Engineer: The target is 4-carboxymethyl-4-methylbutenolide mutase from Pseudomonas reinekei: MIRILYLLVKPESMSHEQFRKECVVHFQMSAGMPGLHKYEVRLVAGNPTDTHVPYLDVGRIDAIGECWFASEEQYQVYMESDIRKAWFEHGKYFIGQLKPFVTEELV

The starting antibody Fv, numbered sequentially along its heavy (H:) and light (L:) chains, is: VH: QVQLVQSGAEVKKPGASVKVSCKASGYTFTDYYIHWVRQAPGQGLEWMGRILAGDGETKYAPRLQDRVTMTRDTSTSTVYMELSSLRSEDTAVYYCARPEFLTTSFLYWGQGTTVTVSS VL: DVVMTQSPLSLPVTLGQPASISCKSSQSLLEFFVGTFLNWFQQRPGQSPRRLIYEASKRSSGVPDRFSGSGSGTDFTLKISRVEAEDVGVYYCMQSYELPRTFGQGTRLEIK

Folding the sequences together gives this model.
Amino acid sequence: MIRILYLLVKPESMSHEQFRKECVVHFQMSAGMPGLHKYEVRLVAGNPTDTHVPYLDVGRIDAIGECWFASEEQYQVYMESDIRKAWFEHGKYFIGQLKPFVTEELV
Amino acid sequence: QVQLVQSGAEVKKPGASVKVSCKASGYTFTDYYIHWVRQAPGQGLEWMGRILAGDGETKYAPRLQDRVTMTRDTSTSTVYMELSSLRSEDTAVYYCARPEFLTTSFLYWGQGTTVTVSS
Amino acid sequence: DVVMTQSPLSLPVTLGQPASISCKSSQSLLEFFVGTFLNWFQQRPGQSPRRLIYEASKRSSGVPDRFSGSGSGTDFTLKISRVEAEDVGVYYCMQSYELPRTFGQGTRLEIK
């Protein structure tokens, strides 16, 4: 299973309430997405602030998205899809900044 | 290490068919597309199509789709490209290629197979 | 189909001098939040193509740092800062944005 994690920052011009609505729309658009096994999105509710912990300074993050793919072949099916390209055009509307992480299963 | 090893050179007459093999090693065969690209003498590169090694799904270049067939054998980790109704214009070096992990870019290439179509 | 146009088609260069190859696509190869689907290959005489650059500007492992890629959207450039004798060959750009994959015509680099 290939999993790609996304840190999301909303556009400065977009309210948190509108950003939340667009995250739900983006999730709904993911239904039946070619090559995609699962999509999940979570709003960031807060950050621990204890100064005795060496937290990584990443700035404000508004949401965390995640895509699952059963294989590299399914990832390529997804990448070739016009439906997926349209999905990313919606992302362009409601995502100000994006940081993806390709992960590998360790355990 | 990833390797793509192709079958040997072929000489064919117009109207015949040719079947070129590409044996993969060093990775999970069913996880990747294999693409085919050809190069006529002294000319550039032409994409012919690709096959999904896992389920055998294919897409072909529109110019070739009536004449090209790609198959695979998962038990031998081998893909095949067959070109029928050969013409002199099909004289070329034929390459198989595989994309790099989570890219669309061809990192790995076979050594090439020369196909000569002559009367 | 995306048409890829390279210039020049022939590039004689003096050893140690810079070289620059242009590639233009008939449509944007940039996809927001994914990257740029432009690749550069080197083909030395009698050899298979070798990938030099992917995602417009990322150098493949083992490719010397005298090779660099740049550009955005539809206009791309491969640069060699100082040409060496081993750089002789044909250079191709390729778009991997959609199927069919399409290549530029190739640029033949020669030492003059």

Analyst: All structures and binding effects here are computed predictions rather than laboratory measurements.

Engineer: Quick sanity check on H:L102K, H:T104Y and L:F37L: gain, loss, or wash?

Analyst: A large predicted loss, so the start remains the parent, our running best. There, H:L102 in CDR-H3 nestles against target I2, Y75 and V102 and makes a backbone hydrogen bond to E72. H:T104 grazes target Q76, and L:F37 in CDR-L1 covers M79. The variant cannot be placed reliably. Burying lysine in a hydrophobic patch is a plausible cause, though no mutation is isolated.

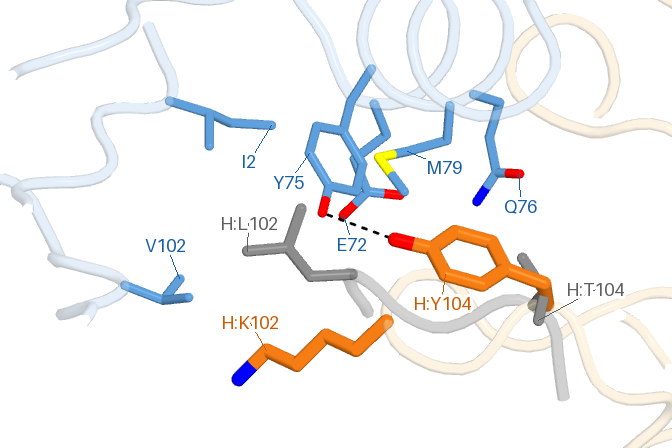
H:L102K and H:T104Y near target I2, Y75, Q76 and V102, with old side chains gray, new ones orange and target residues blue. The close-ups each come from a single predicted structure, whose polar contacts are dashed; some don't hold up in repeat predictions, and the text doesn't count them.

Engineer: Judge the H:T30Y, H:F101Y variant: does predicted binding drop?

Analyst: No, it holds steady, and the parent stays. In CDR-H1, H:Y30 rests against target E73, which threonine only brushes. H:Y101 keeps target I2 and adds E72. Other contacts form too, but H:A53 and H:G54 lose their backbone hydrogen bonds to E73, perhaps cancelling the benefit.

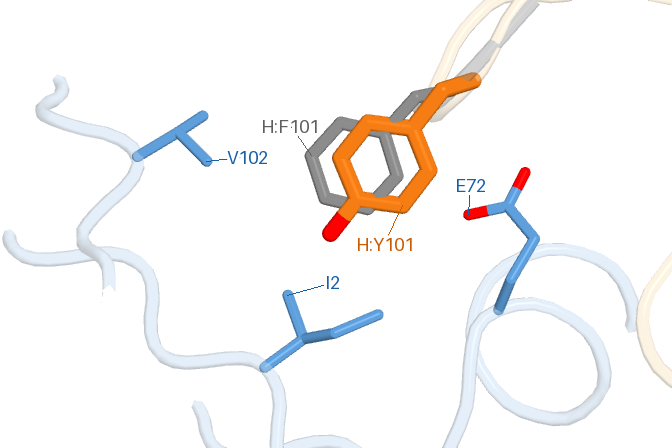
H:F101Y with target I2, E72 and V102.

Engineer: Is L:F32Y an improvement over the parent?

Analyst: No, it's predicted to be on par and isn't kept. Either CDR-L1 ring lies against target K92, so the added hydroxyl appears to matter little.

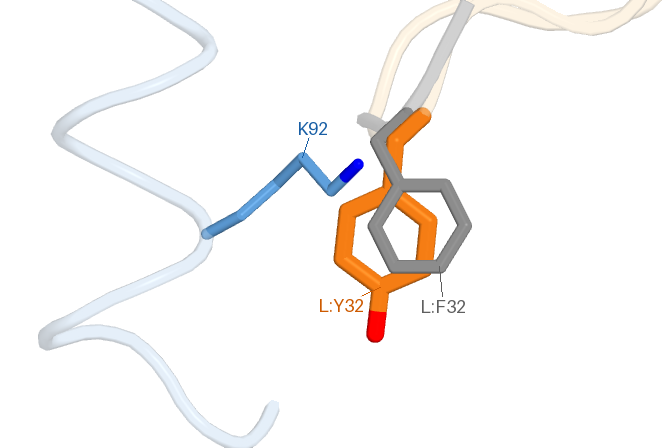
L:F32Y beside target K92.

Engineer: H:T30K, H:R50Y and H:L52Y together: gain, loss, or wash?

Analyst: A large computed loss, so all are discarded. In the parent's CDR-H2, H:R50 forms a salt bridge with target E80 and H:L52 leans on E73, which H:T30 skims. No dependable binding geometry emerges for the variant. Trading the bridge for aromatic bulk may suit this acidic surface poorly, but the three effects can't be separated.

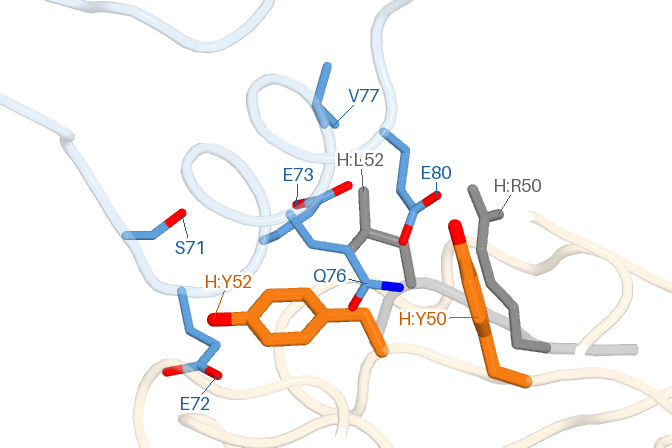
H:L52Y and H:R50Y near target E73, Q76, V77 and E80.

Engineer: Judge H:F101W: does binding drop?

Analyst: Yes, it's predicted to drop, so phenylalanine stays. H:F101 contacts target I2, whereas the tryptophan variant's placement is uncertain. Since tyrosine is tolerated, the double ring may simply be too large.

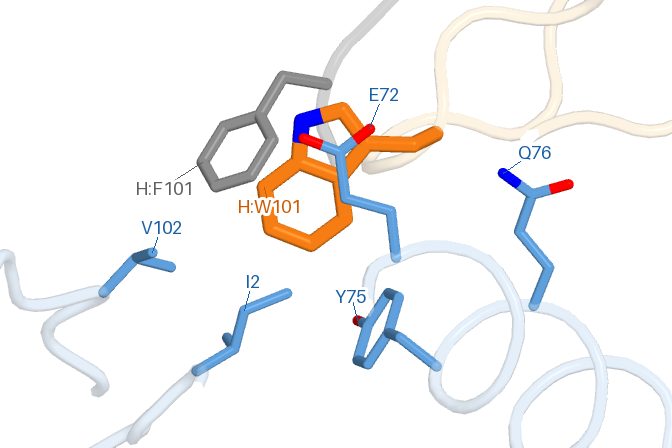
H:F101W with target I2, E72, Y75 and V102.

Engineer: Does L:E31Y improve on the parent?

Analyst: No, it's a big step backward in predicted binding and is rejected. L:E31 in CDR-L1 makes a salt bridge with target R84, and with tyrosine the complex has no convincing arrangement. As this is a single mutation, it suggests the charge pair is an anchor.

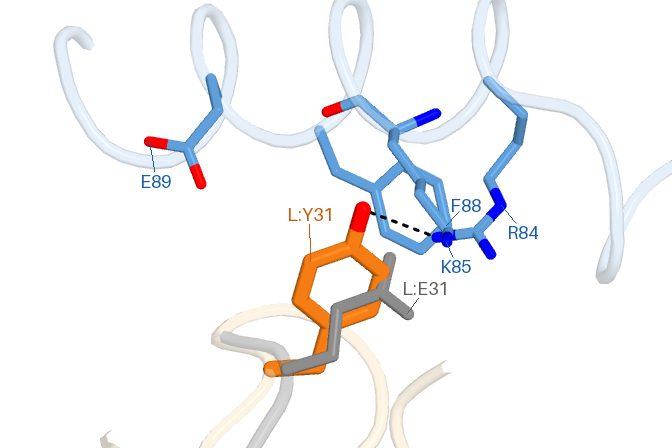
L:E31Y near target R84, K85 and F88.

Engineer: Quick check on H:A53K with H:G54Y: gain, loss, or wash?

Analyst: A predicted gain, making this the new parent. Both CDR-H2 positions keep their backbone hydrogen bonds to target E73. Target E72 gains a salt bridge from H:R98 and contact with H:F101, while H:D31, H:Y32 and L:V34 each give up an interaction. Extra positive charge plausibly suits these glutamates, though neither mutation can take sole credit.

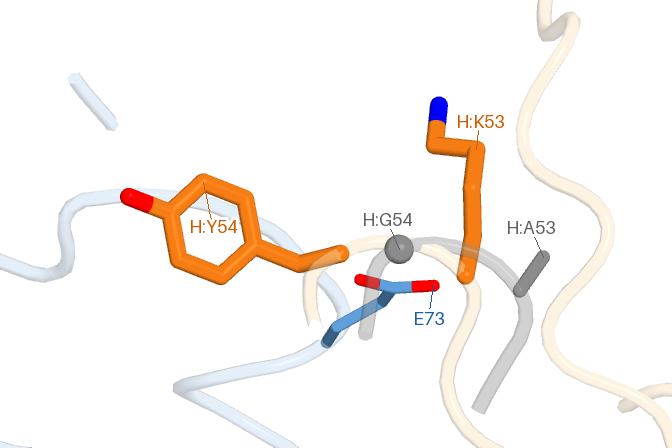
H:A53K and H:G54Y beside target E73.

Engineer: Judge H:Y54G, H:T103S and L:F32Y: does predicted binding drop?

Analyst: No, it climbs, and all three carry forward. As before, H:54 and H:103 make backbone hydrogen bonds to target E73 and Q76 respectively, and L:32 meets K92, so the contacts don't explain the gain. H:Y54 is evidently dispensable.

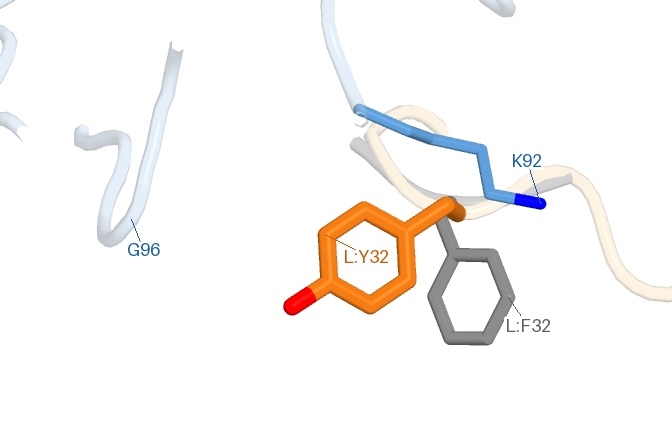
L:F32Y with target K92 and G96.

Engineer: Is H:G54K with L:E31D an improvement?

Analyst: No, it's a slight step backward in the prediction, so the parent stands. The backbone bond to target E73 and the bridge to R84 both survive. CDR-H1 picks up contacts with target E72 and E104, but L:F37 leaves M79. The shorter aspartate might tug CDR-L1 out of position, though the lysine could also be responsible.

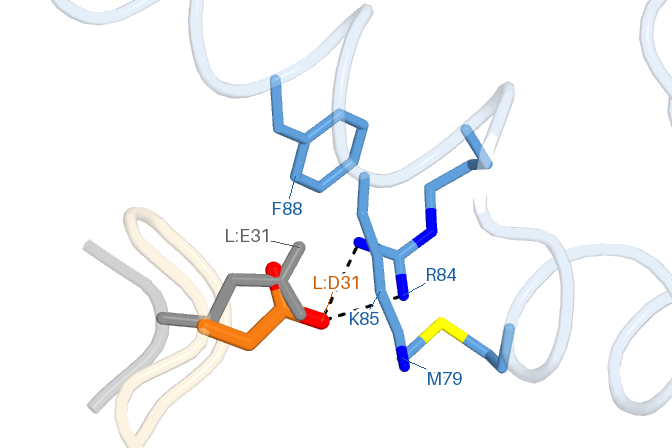
L:E31D near target M79, R84, K85 and F88.

Engineer: H:K53A, H:D55A and L:S60A: gain, loss, or wash?

Analyst: A modelled loss, and none is kept. H:A53 retains the backbone bond to target E73, and H:A55 adds one where aspartate hardly reaches. L:60 in CDR-L2 has no stable contact either way. However, H:R98 and H:F101 let go of target E72. Those contacts arrive and depart with H:K53, suggesting that the lysine supports them indirectly.

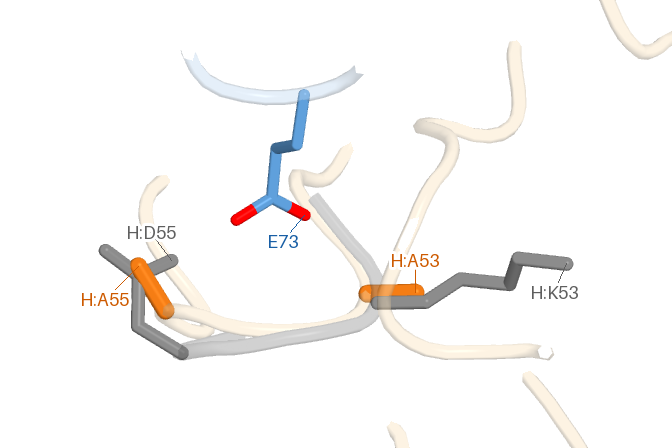
H:K53A and H:D55A beside target E73.

Engineer: Judge L:T36I: does predicted binding drop?

Analyst: No, it climbs slightly, giving a new parent. Neither threonine nor isoleucine at this CDR-L1 position touches the target consistently, so the contacts offer no explanation.

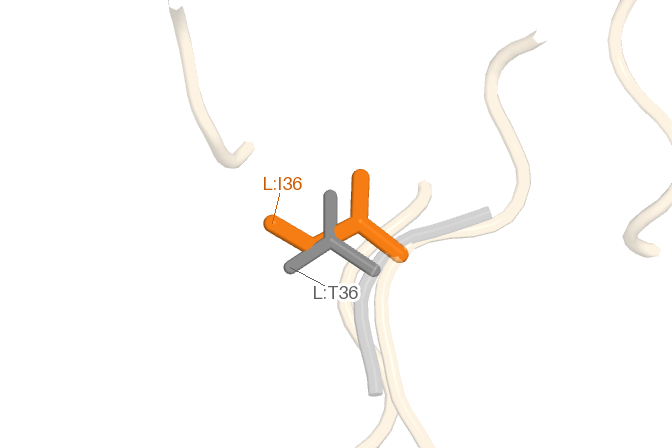
L:T36I, with no target residue close enough to draw.

Engineer: Is the H:Y33N, H:L102Y variant an improvement?

Analyst: No, it's a predicted step backward and is set aside. H:Y33 in CDR-H1 presses against target Q76 and hydrogen-bonds to it, while asparagine scarcely reaches. H:Y102 keeps leucine's hydrophobic partners and adds target I4, but forfeits the backbone bond to E72. L:L99 also loses target E80. The larger ring may shift CDR-H3, although either mutation could contribute.

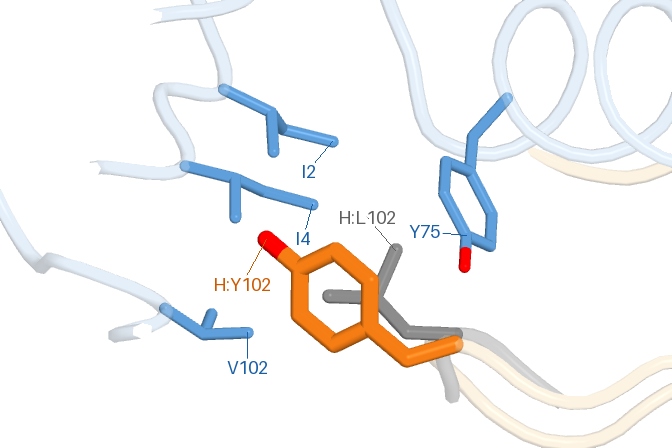
H:L102Y among target I2, I4, Y75 and V102.

Engineer: Quick check on H:Y33N, H:G54A and L:F37D: gain, loss, or wash?

Analyst: A computed wash, leaving the parent unchanged. H:N33 touches target Q76 without tyrosine's hydrogen bond, H:A54 keeps the backbone bond to E73, and L:D37 abandons M79. New contacts, including a salt bridge from H:K53 to target E73, may compensate. That H:33 and L:37 tolerate change here points toward H:102 in the earlier losses involving them.

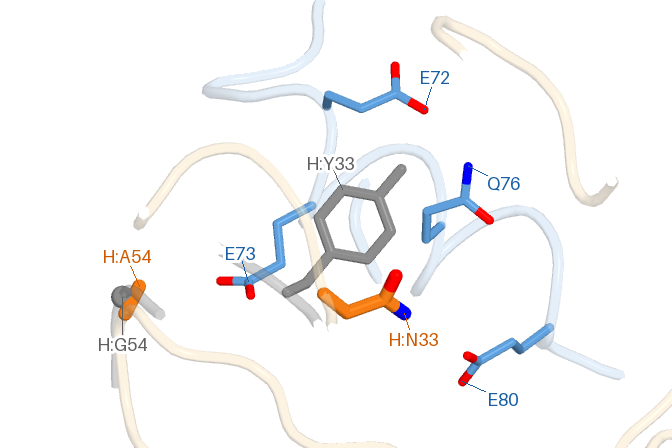
H:Y33N and H:G54A near target E72, E73, Q76 and E80.

Engineer: Judge H:Y33V with H:D55E: does binding drop?

Analyst: No, it's predicted to climb, and this becomes the parent. H:V33 still sits against target Q76, without the hydrogen bond. H:E55 hydrogen-bonds to target Q74 where aspartate has no lasting contact, probably because glutamate reaches one carbon farther. H:F101 slips off target E72. Either mutation, or both, may supply the gain.

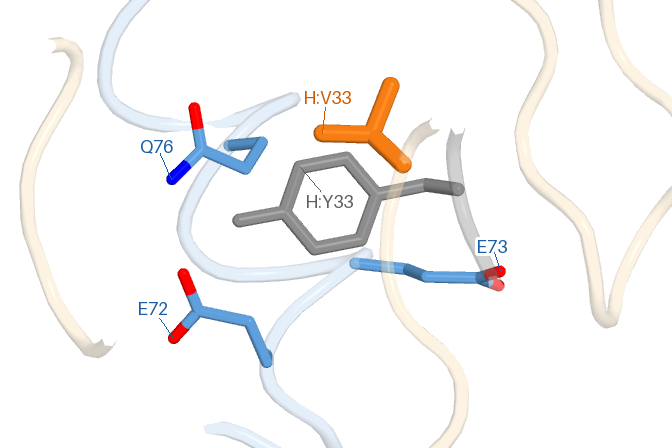
H:Y33V with target E72, E73 and Q76.

Engineer: Do H:Y32R and H:F101N improve on that parent?

Analyst: No, they're modelled as on par and aren't adopted. H:R32 in CDR-H1 lies against target E72 as tyrosine does. H:N101 gives up target I2 and only brushes E72, while L:F33 loses G91 and K92. Meanwhile H:D31 escapes the like charge of target E73 and hydrogen-bonds to S71 and the E72 backbone, which may offset those losses.

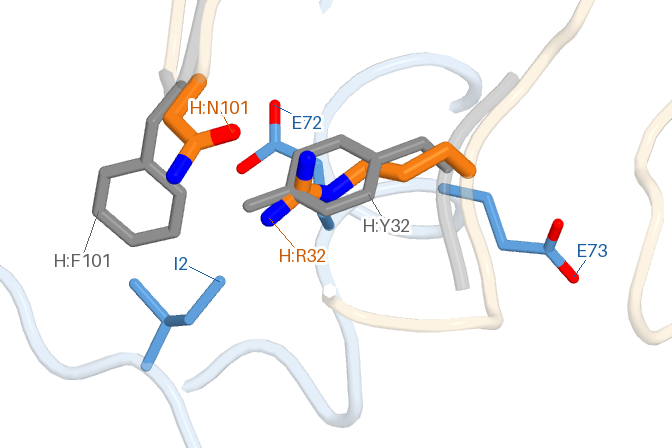
H:Y32R and H:F101N near target I2, E72 and E73.

Engineer: H:G54Y with H:F101R: gain, loss, or wash?

Analyst: A predicted wash, so the parent stays. H:Y54 preserves the backbone bond to target E73, and H:R101 exchanges I2 for a salt bridge with E72. H:K53 bridges to target E73, but H:E55 loses Q74 and L:F33 loses G91. The new charge pairs seem only to replace what is given up.

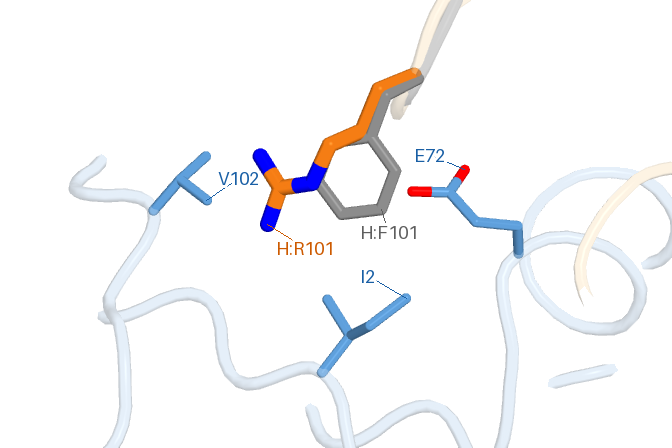
H:F101R with target I2, E72 and V102.

Engineer: Which design is best overall?

Analyst: The one from the H:Y33V, H:D55E trial, which also carries H:A53K, H:T103S, L:F32Y and L:T36I. It is predicted to bind far better than the start, with a confidently modelled interface: VH: QVQLVQSGAEVKKPGASVKVSCKASGYTFTDYVIHWVRQAPGQGLEWMGRILKGEGETKYAPRLQDRVTMTRDTSTSTVYMELSSLRSEDTAVYYCARPEFLSTSFLYWGQGTTVTVSS VL: DVVMTQSPLSLPVTLGQPASISCKSSQSLLEYFVGIFLNWFQQRPGQSPRRLIYEASKRSSGVPDRFSGSGSGTDFTLKISRVEAEDVGVYYCMQSYELPRTFGQGTRLEIK

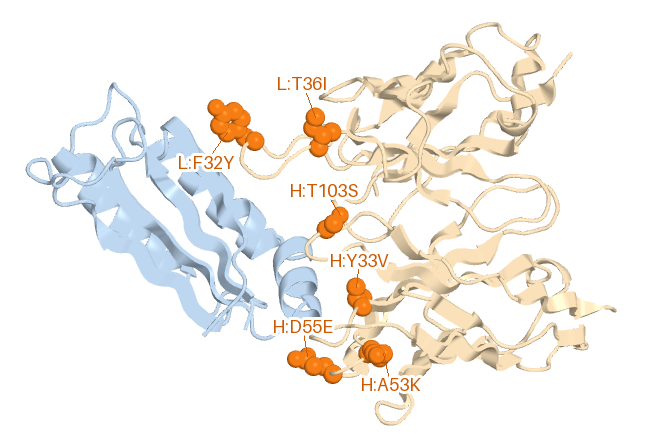
The final complex, with the target pale blue, the binder pale orange and side chains that differ from the start as orange spheres.

Engineer: What does this target want from a binder?

Analyst: The predictions favor matching charges locally: glutamate at L:31 for target R84, and H:R50 and H:K59 for target E80. Near target E72 and E73 they favor lysine at H:53, with CDR-H2 making backbone hydrogen bonds to E73. Glutamate at H:55 reaching target Q74 does well together with valine at H:33 against Q76.

For hydrophobic contact, they favor leucine at H:102 against target I2, Y75 and V102. The best design also spreads L:F33 over target F88, I95 and L98, though no trial varies it, and either phenylalanine or tyrosine serves at L:32 against K92. Isoleucine at L:36 helps slightly without a steady contact, while H:54 accepts several side chains.

The clearest things to avoid are tyrosine at L:31 and tryptophan at the otherwise tolerant H:101. Lysine or tyrosine at H:102, and tyrosines at H:50 and H:52, also look unfavorable, although that evidence comes only from combined mutations.